Engineer: The site is a patch of strands and loops where aromatic, polar and charged groups lie side by side, and a binder must suit them all. The protein is a beta/gamma crystallin from Micromonospora.

Target: MAKNVQDRRGGWRRAKIVGLLAAAATVGTLASATPAFASTGTTTVCSKGNYGSQLVFVNRGGFATFVMPPGKCTSVHFGKYRSERVDVYGYNGAKVFLGYAYINDWKRSTFNTYGSIPGSPYFKLSVS

Starting minibinder: QSSEAMEEVDDFIARTEAEYAGKKSAEDRAELRRILQERAAEKGFELEIFFYPDGSFAYQLMEQ

Structure prediction before any mutation:
């Protein structure tokens, strides 16, 4: 016997959700439709140093996350490629290229950035 | 702590997307946006969604 999906109609709106994806993205017009499955395909960046951190998805027209200030994280989901390049940048007065990695869009990938700018910034990638 | 909560919301989004697979109407998209944004807000996140023509979507989830 099928159960009805429970509707949630008492939601509230956040007045401040402002086009964050639209500012730097060519999202949507370049992506082929690929069904997303539960618990797949997120990419997260967390800033754990003294600087802001940003991911740039090279294969998606250069879509860039917001620069996440120290102590903050953001995650994105696109779901398409089994392998795509993500470039990592740090910001503290200057923009510093930290490096890159190839991620699988069907896995949960987390970029944690560490160290300091100026200094020795770096990142580590975890896949789970 | 916030990374665990973010993961929970990401998982909820993935499960809900699967429930809405193939639903592309304006009504379906509005309902999906409402459901997902309500859940994200309950956990202290802002959620931005961009729908593709085929009904799938990209999103960004951010700590408030």
């Amino acid at each position: 016997m099928a159960k009805n999906v429970q509707d949630r109609r008492g939601g509230w709106r956040r007045a401040k959700i402002v086009g964050l994806l639209a500012a730097a993205a060519t999202v949507g017009t370049l992506a082929s439709a690929t069904p997303a499955f539960a618990s797949t395909g997120t990419t997260t960046v967390c800033s754990k140093g003294n600087y802001g951190s940003q991911l740039v998805f090279v294969n998606r027209g250069g879509f860039a996350t917001f620069v996440m200030p120290p102590g903050k994280c953001t995650s994105v989901h696109f779901g398409k490629y089994r392998s795509e390049r993500v470039d990592v940048y740090g910001y503290n007065g200057a923009k510093v290229f930290l490096g890159y990695a190839y991620i699988n869009d069907w896995k949960r990938s987390t970029f944690n950035t560490y160290g300091s700018i100026p200094g020795s910034p770096y990142f580590k990638l975890s896949v789970s | 702590q916030s990374s665990e909560a973010m993961e929970e919301v990401d998982d909820f989004i993935a499960r809900t997307e699967a429930e809405y697979a193939g639903k592309k109407s304006a009504e379906d998209r509005a309902e999906l946006r409402r459901i997902l944004q309500e859940r994200a807000a309950e956990k202290g996140f802002e959620l931005e969604i961009f729908f593709y023509p085929d009904g799938s979507f990209a999103y960004q989830l951010m700590e408030q």

Analyst: All structures and effects here come from comparing computed interfaces, not from measurement. The starting design, our first template, has no reliable placement on the target.

Engineer: What about Tyr59 to Arg, in the binder's second strand?

Analyst: The tyrosine has no dependable contacts. The mutation is computed to be unfavorable, and the placement stays uncertain.

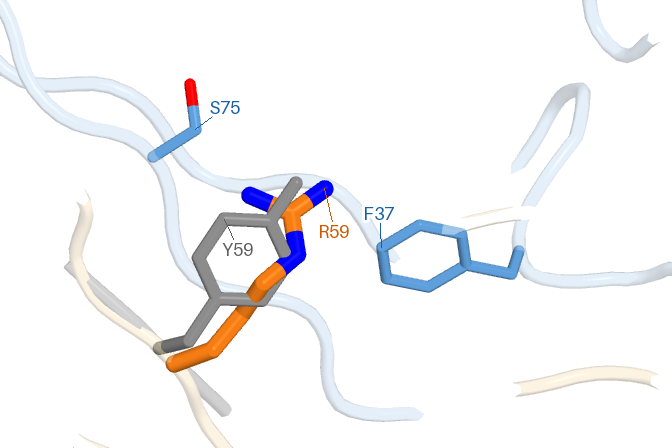
Tyr59 to Arg near target Phe37 and Ser75, with the old side chain gray, the new one orange and target residues blue. Here and below, any dashes link polar atoms that lie close in one sampled model; the discussion ignores those that don't recur across predictions.

Engineer: Suppose we combine Ala5 to Ser in the first helix, Gln37 to Glu and Arg39 to Lys in the second, and Gln60 to Gly in the second strand?

Analyst: None has a known partner. Predicted affinity falls, and without a settled pose no single mutation can be blamed.

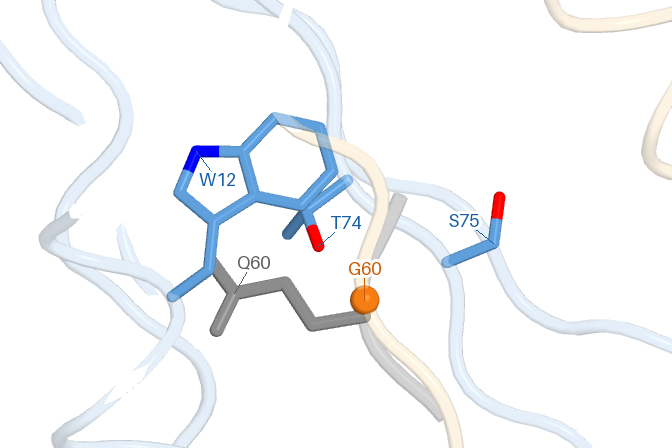
Gln60 to Gly, with target Trp12, Thr74 and Ser75.

Engineer: And Tyr52 to Asn, in the first strand?

Analyst: This tyrosine's contacts are also undefined. The variant is a predicted loss and remains unplaced.

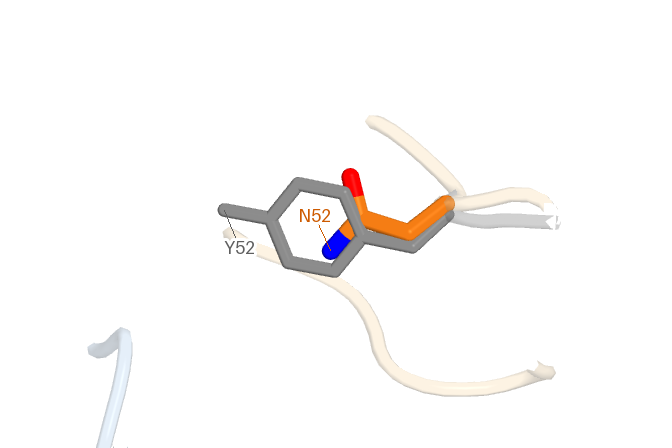
Tyr52 to Asn, with no target residue close enough to draw.

Engineer: How does Tyr59 to Gln fare?

Analyst: Replacing the ring with a neutral amide is predicted to impair binding. No trustworthy contacts exist to explain it, and the template stands.

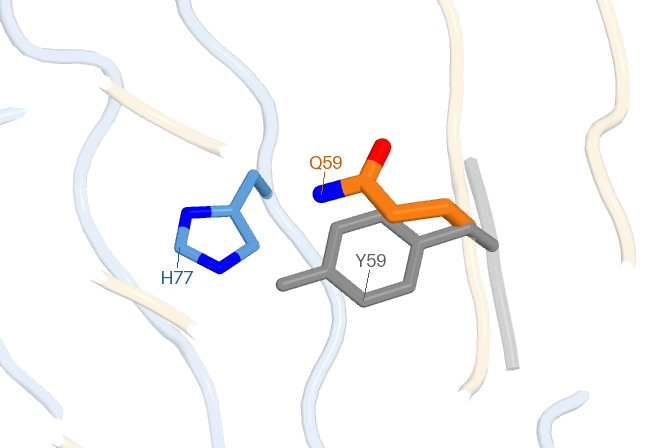
Tyr59 to Gln, with target His77.

Engineer: What if Glu7 to Arg reverses a charge in the first helix?

Analyst: The glutamate has no established partner. The modelled interface improves, making this the template. Arg7 lies against target Arg108. Arginines can stack despite their like charges, but that contact doesn't clearly explain the gain.

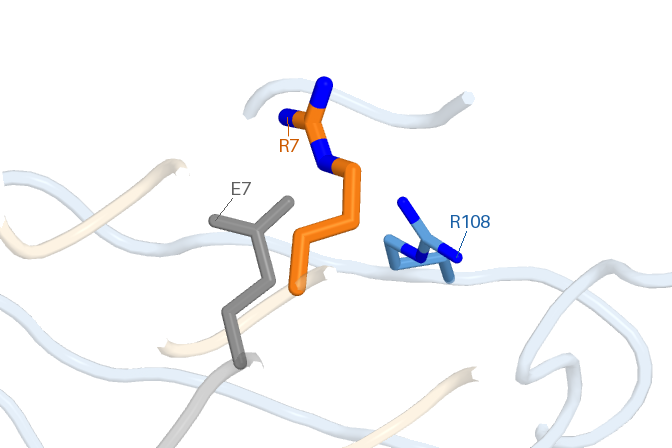
Glu7 to Arg, with target Arg108.

Engineer: What does Ala58 to Trp do in the second strand?

Analyst: The alanine touches target Leu20 and Phe78. Predicted affinity rises sharply, and we keep the mutation. Trp58 rests against target Phe63, Val76 and Phe78, probably covering a hydrophobic patch too broad for a methyl group. Binder Tyr59 gains a hydrogen bond to target Thr42, while binder Asp11 loses its salt bridge to target Arg108.

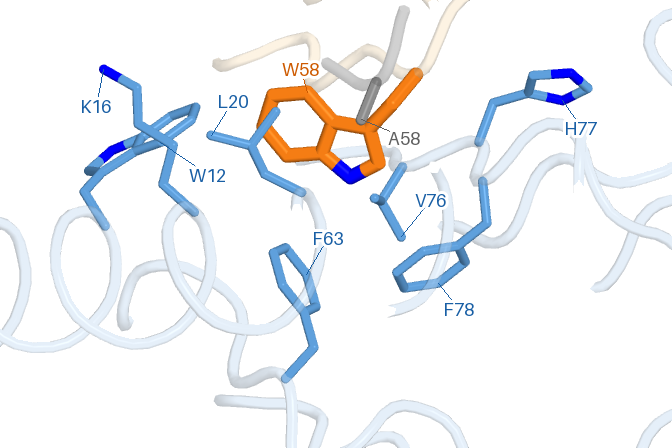
Ala58 to Trp, with target residues including Leu20, Phe63, Val76 and Phe78.

Engineer: Would alanine also matter further along, with Gln60 to Ala?

Analyst: The glutamine hydrogen-bonds to target Thr74. The modelled interface deteriorates badly, and the pose becomes unreliable. Alanine has neither the reach nor the polar group for that bond, which may be why.

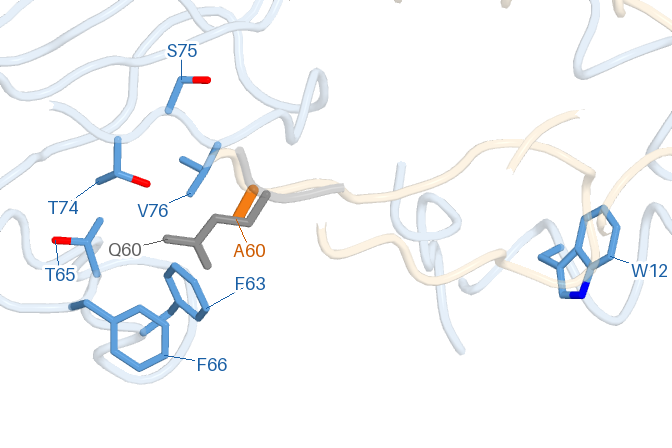
Gln60 to Ala, with target residues including Thr65, Thr74 and Val76.

Engineer: Asp10 to Glu adds one methylene in the first helix. What follows?

Analyst: The aspartate touches target Thr42 and Arg108, hydrogen-bonds to target Ser75 and forms a salt bridge with that arginine. The mutation is a predicted gain and joins the template. Glu10 keeps both polar links and the threonine contact as the pose shifts, and binder Gln60 now reaches target Phe66. The extra length may let the helix sit more comfortably.

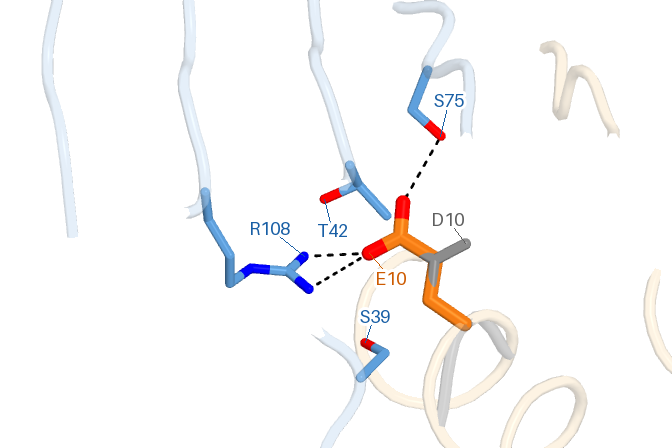
Asp10 to Glu, with target Ser39, Thr42, Ser75 and Arg108.

Engineer: Take Met6 to Tyr, Glu10 to Asp, Glu38 to Met and Tyr59 to Lys together.

Analyst: Met6 lies across target Cys73, Thr74 and Ser75, Glu10 holds the links just described, and Glu38 has no steady partner. Tyr59 leans on target His77 and pairs with its backbone. The variant is computed to be strongly unfavorable, with no dependable pose. Three interface residues change at once, so the cause is unresolved.

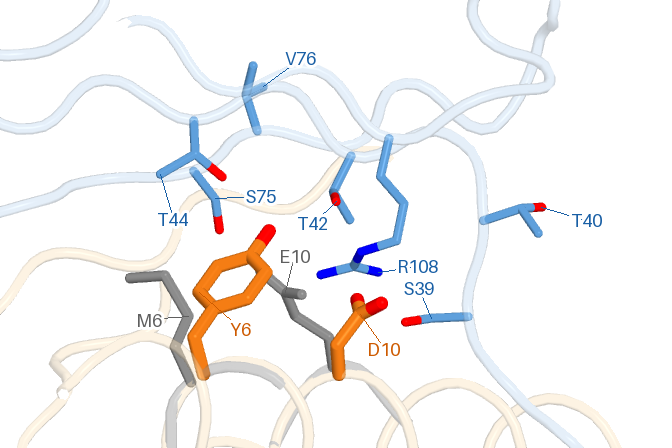
Met6 to Tyr and Glu10 to Asp, with target residues including Thr42, Ser75 and Arg108.

Engineer: What of Gln1 to Leu, Phe12 to Arg, Glu19 to Val and Leu61 to Phe?

Analyst: Only Leu61, in the second strand, has steady target contacts, through backbone hydrogen bonds to target Thr74 and Ser75. Predicted affinity falls steeply, and the placement is lost. Changing two hydrophobic residues might disturb the binder's own fold, though neither is isolated here.

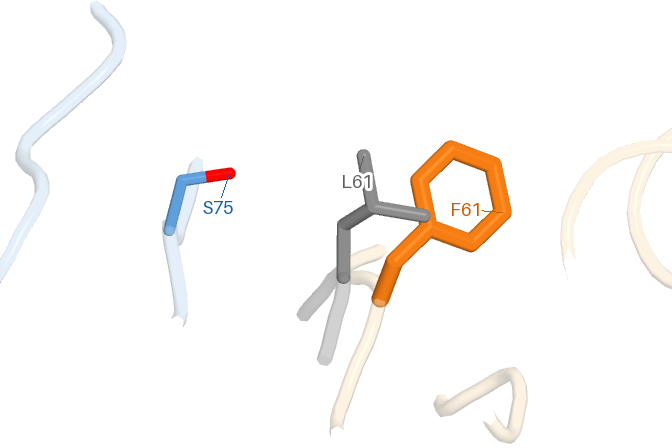
Leu61 to Phe, with target Ser75.

Engineer: How about Ala5 to Glu, Ala18 to Lys, Glu48 to Gln and Phe57 to Ile?

Analyst: Ala18 in the first helix touches target Phe37, Phe57 in the second strand grazes target Phe78, and the others make no lasting contact. The set is predicted to improve binding, and all four carry forward. The pose shifts away from target Phe37, Ile57 just brushes target Phe78 and Gly79, and the other three stay clear. These contacts don't account for the gain.

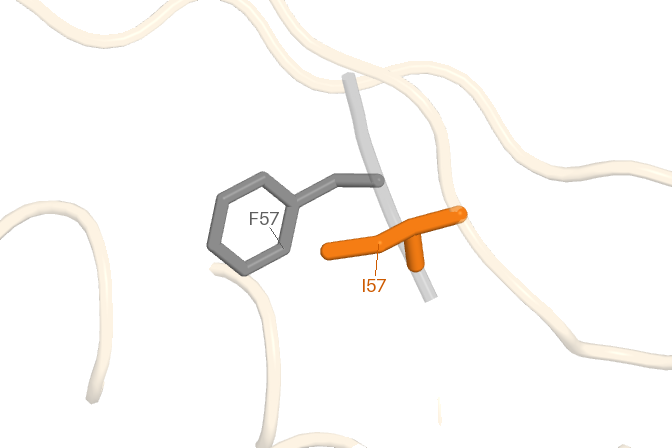
Phe57 to Ile, with no target residue close enough to draw.

Engineer: And Leu61 to His alone?

Analyst: The leucine's backbone still bonds to target Thr74 and Ser75. This is a large predicted loss, leaving no credible pose. Histidine has the same backbone groups, so leucine's side chain may help hold the strand in position.

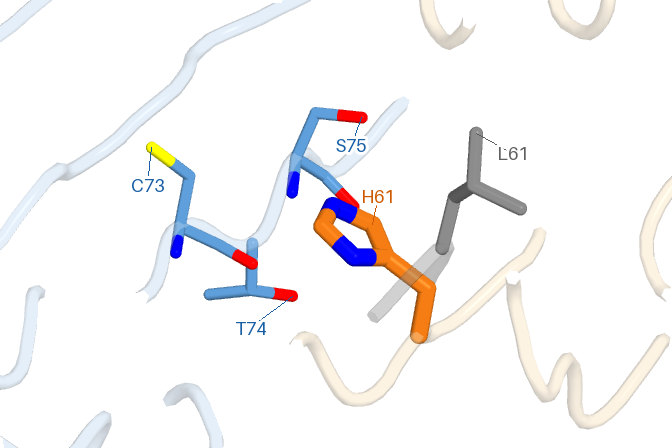
Leu61 to His, with target Cys73, Thr74 and Ser75.

Engineer: What does Tyr59 to Arg do on this template?

Analyst: The tyrosine has both side-on packing and backbone pairing with target His77. The modelled interface deteriorates greatly. The binder adopts a different pose in which Arg59 has no steady partner. The ring probably supports the pairing, consistent with the losses for Gln and Lys, although those are less informative.

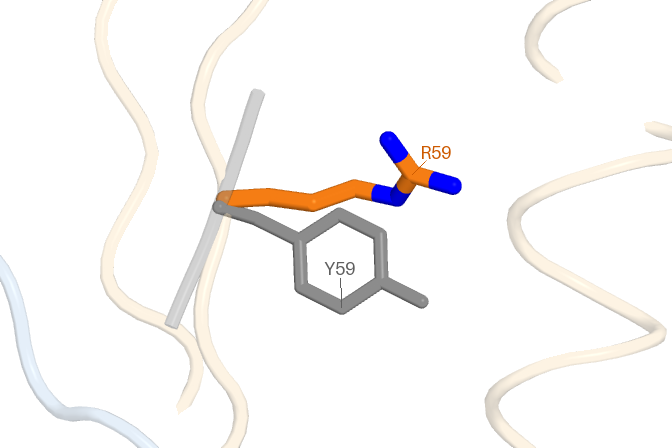
Tyr59 to Arg, with no target residue close enough to draw.

Engineer: Consider Tyr52 to Phe, Asp54 to Glu, Met62 to Phe and Gln64 to Ala.

Analyst: Tyr52 nestles against target Phe78 and Lys80 and hydrogen-bonds to the former's backbone. Asp54, in the loop between strands, forms a salt bridge with that lysine. Met62 touches target Phe66, and Gln64's backbone bonds to target Lys72. The combination is predicted to impair binding severely, and no reliable pose survives. Both ends of the strand pairing are altered, so blame cannot be assigned.

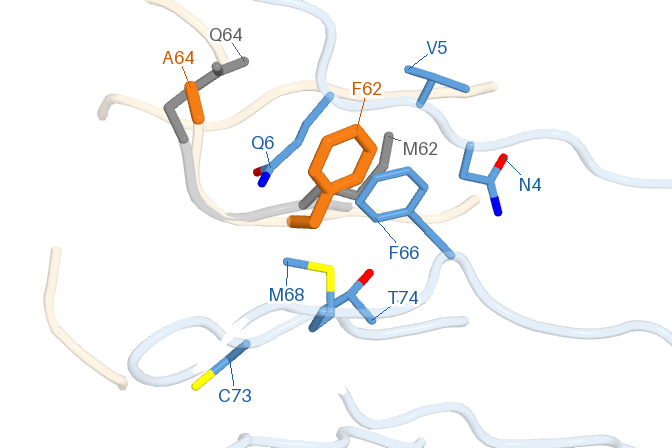
Met62 to Phe and Gln64 to Ala, with target residues including Phe66, Met68 and Cys73.

Engineer: What happens with Glu10 to Asp, Ile57 to Phe, Trp58 to Ala and Gln60 to Glu?

Analyst: Glu10 bridges to target Arg108, Ile57 is marginal, and Trp58 covers target Phe63 and Phe78. Gln60 touches target Thr65 and Val76 while bonding to target Thr74. Predicted affinity falls a long way. In the shifted pose, Asp10 lacks the salt bridge and Ala58 misses target Phe63, though Glu60 keeps its contacts and adds a bond to target Phe66's backbone. The earlier single mutations suggest that shrinking positions 58 and 10 contributes.

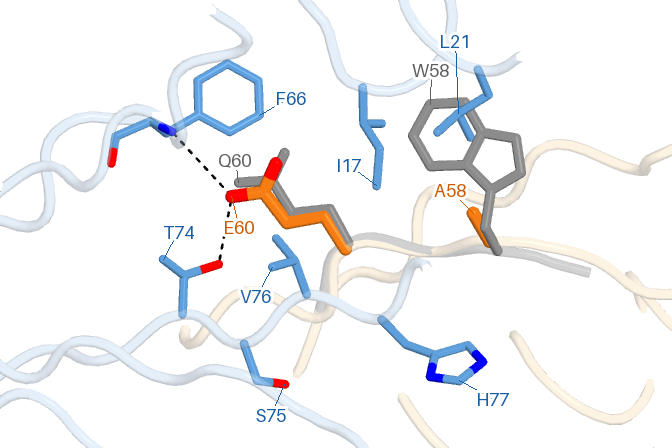
Gln60 to Glu and Trp58 to Ala, with target residues including Phe66, Thr74 and Val76.

Engineer: And Tyr52 to Phe by itself?

Analyst: That removes just the hydroxyl from the residue bonded to target Phe78's backbone. It is computed to be highly unfavorable. The pose shifts, Phe52 has no stable contact, and binder Asp54 and Ser56 both lose target Lys80. The hydroxyl probably anchors this whole turn.

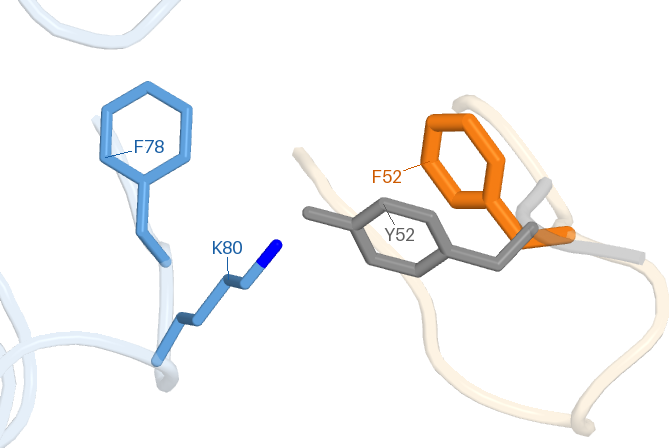
Tyr52 to Phe, with target Phe78 and Lys80.

Engineer: Which design comes out best?

Analyst: The template carrying Glu5, Arg7, Glu10, Lys18, Gln48, Ile57 and Trp58. Its modelled interface is confident and far better than the start's.

Final design: QSSEEMREVEDFIARTEKEYAGKKSAEDRAELRRILQERAAEKGFELQIFFYPDGSIWYQLMEQ

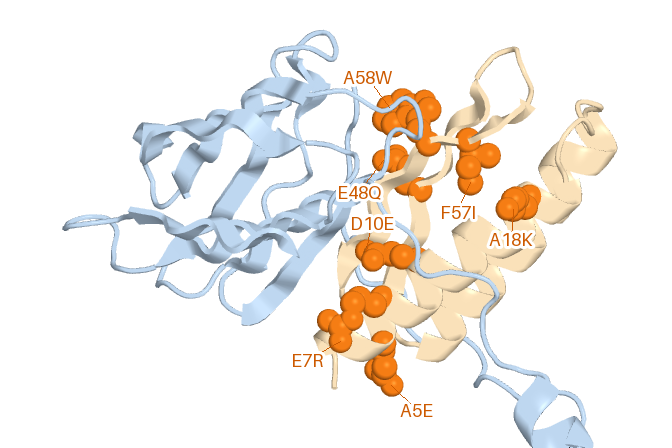
The final complex, with the target pale blue, the binder pale orange and mutated side chains as orange spheres.

Engineer: So what does this target want from a binder?

Analyst: The predictions favor a strand pairing through binder positions 59, 61 and 63 with target His77, Ser75 and Cys73, with tyrosine at 59 and leucine at 61. They favor a large aromatic at 58 over target Phe63 and Phe78, and a long polar side chain at 60 for target Thr74. Binder Tyr52 supplies a hydroxyl to the target backbone, while binder Asp54 and Ser56 hold target Lys80. From the helix, Glu10 reaches target Ser75 and Arg108, with binder Arg7 alongside.

They disfavor shortening positions 10, 58 or 60, removing the hydroxyl at 52, and assuming that residues bonded through their backbone can take any side chain.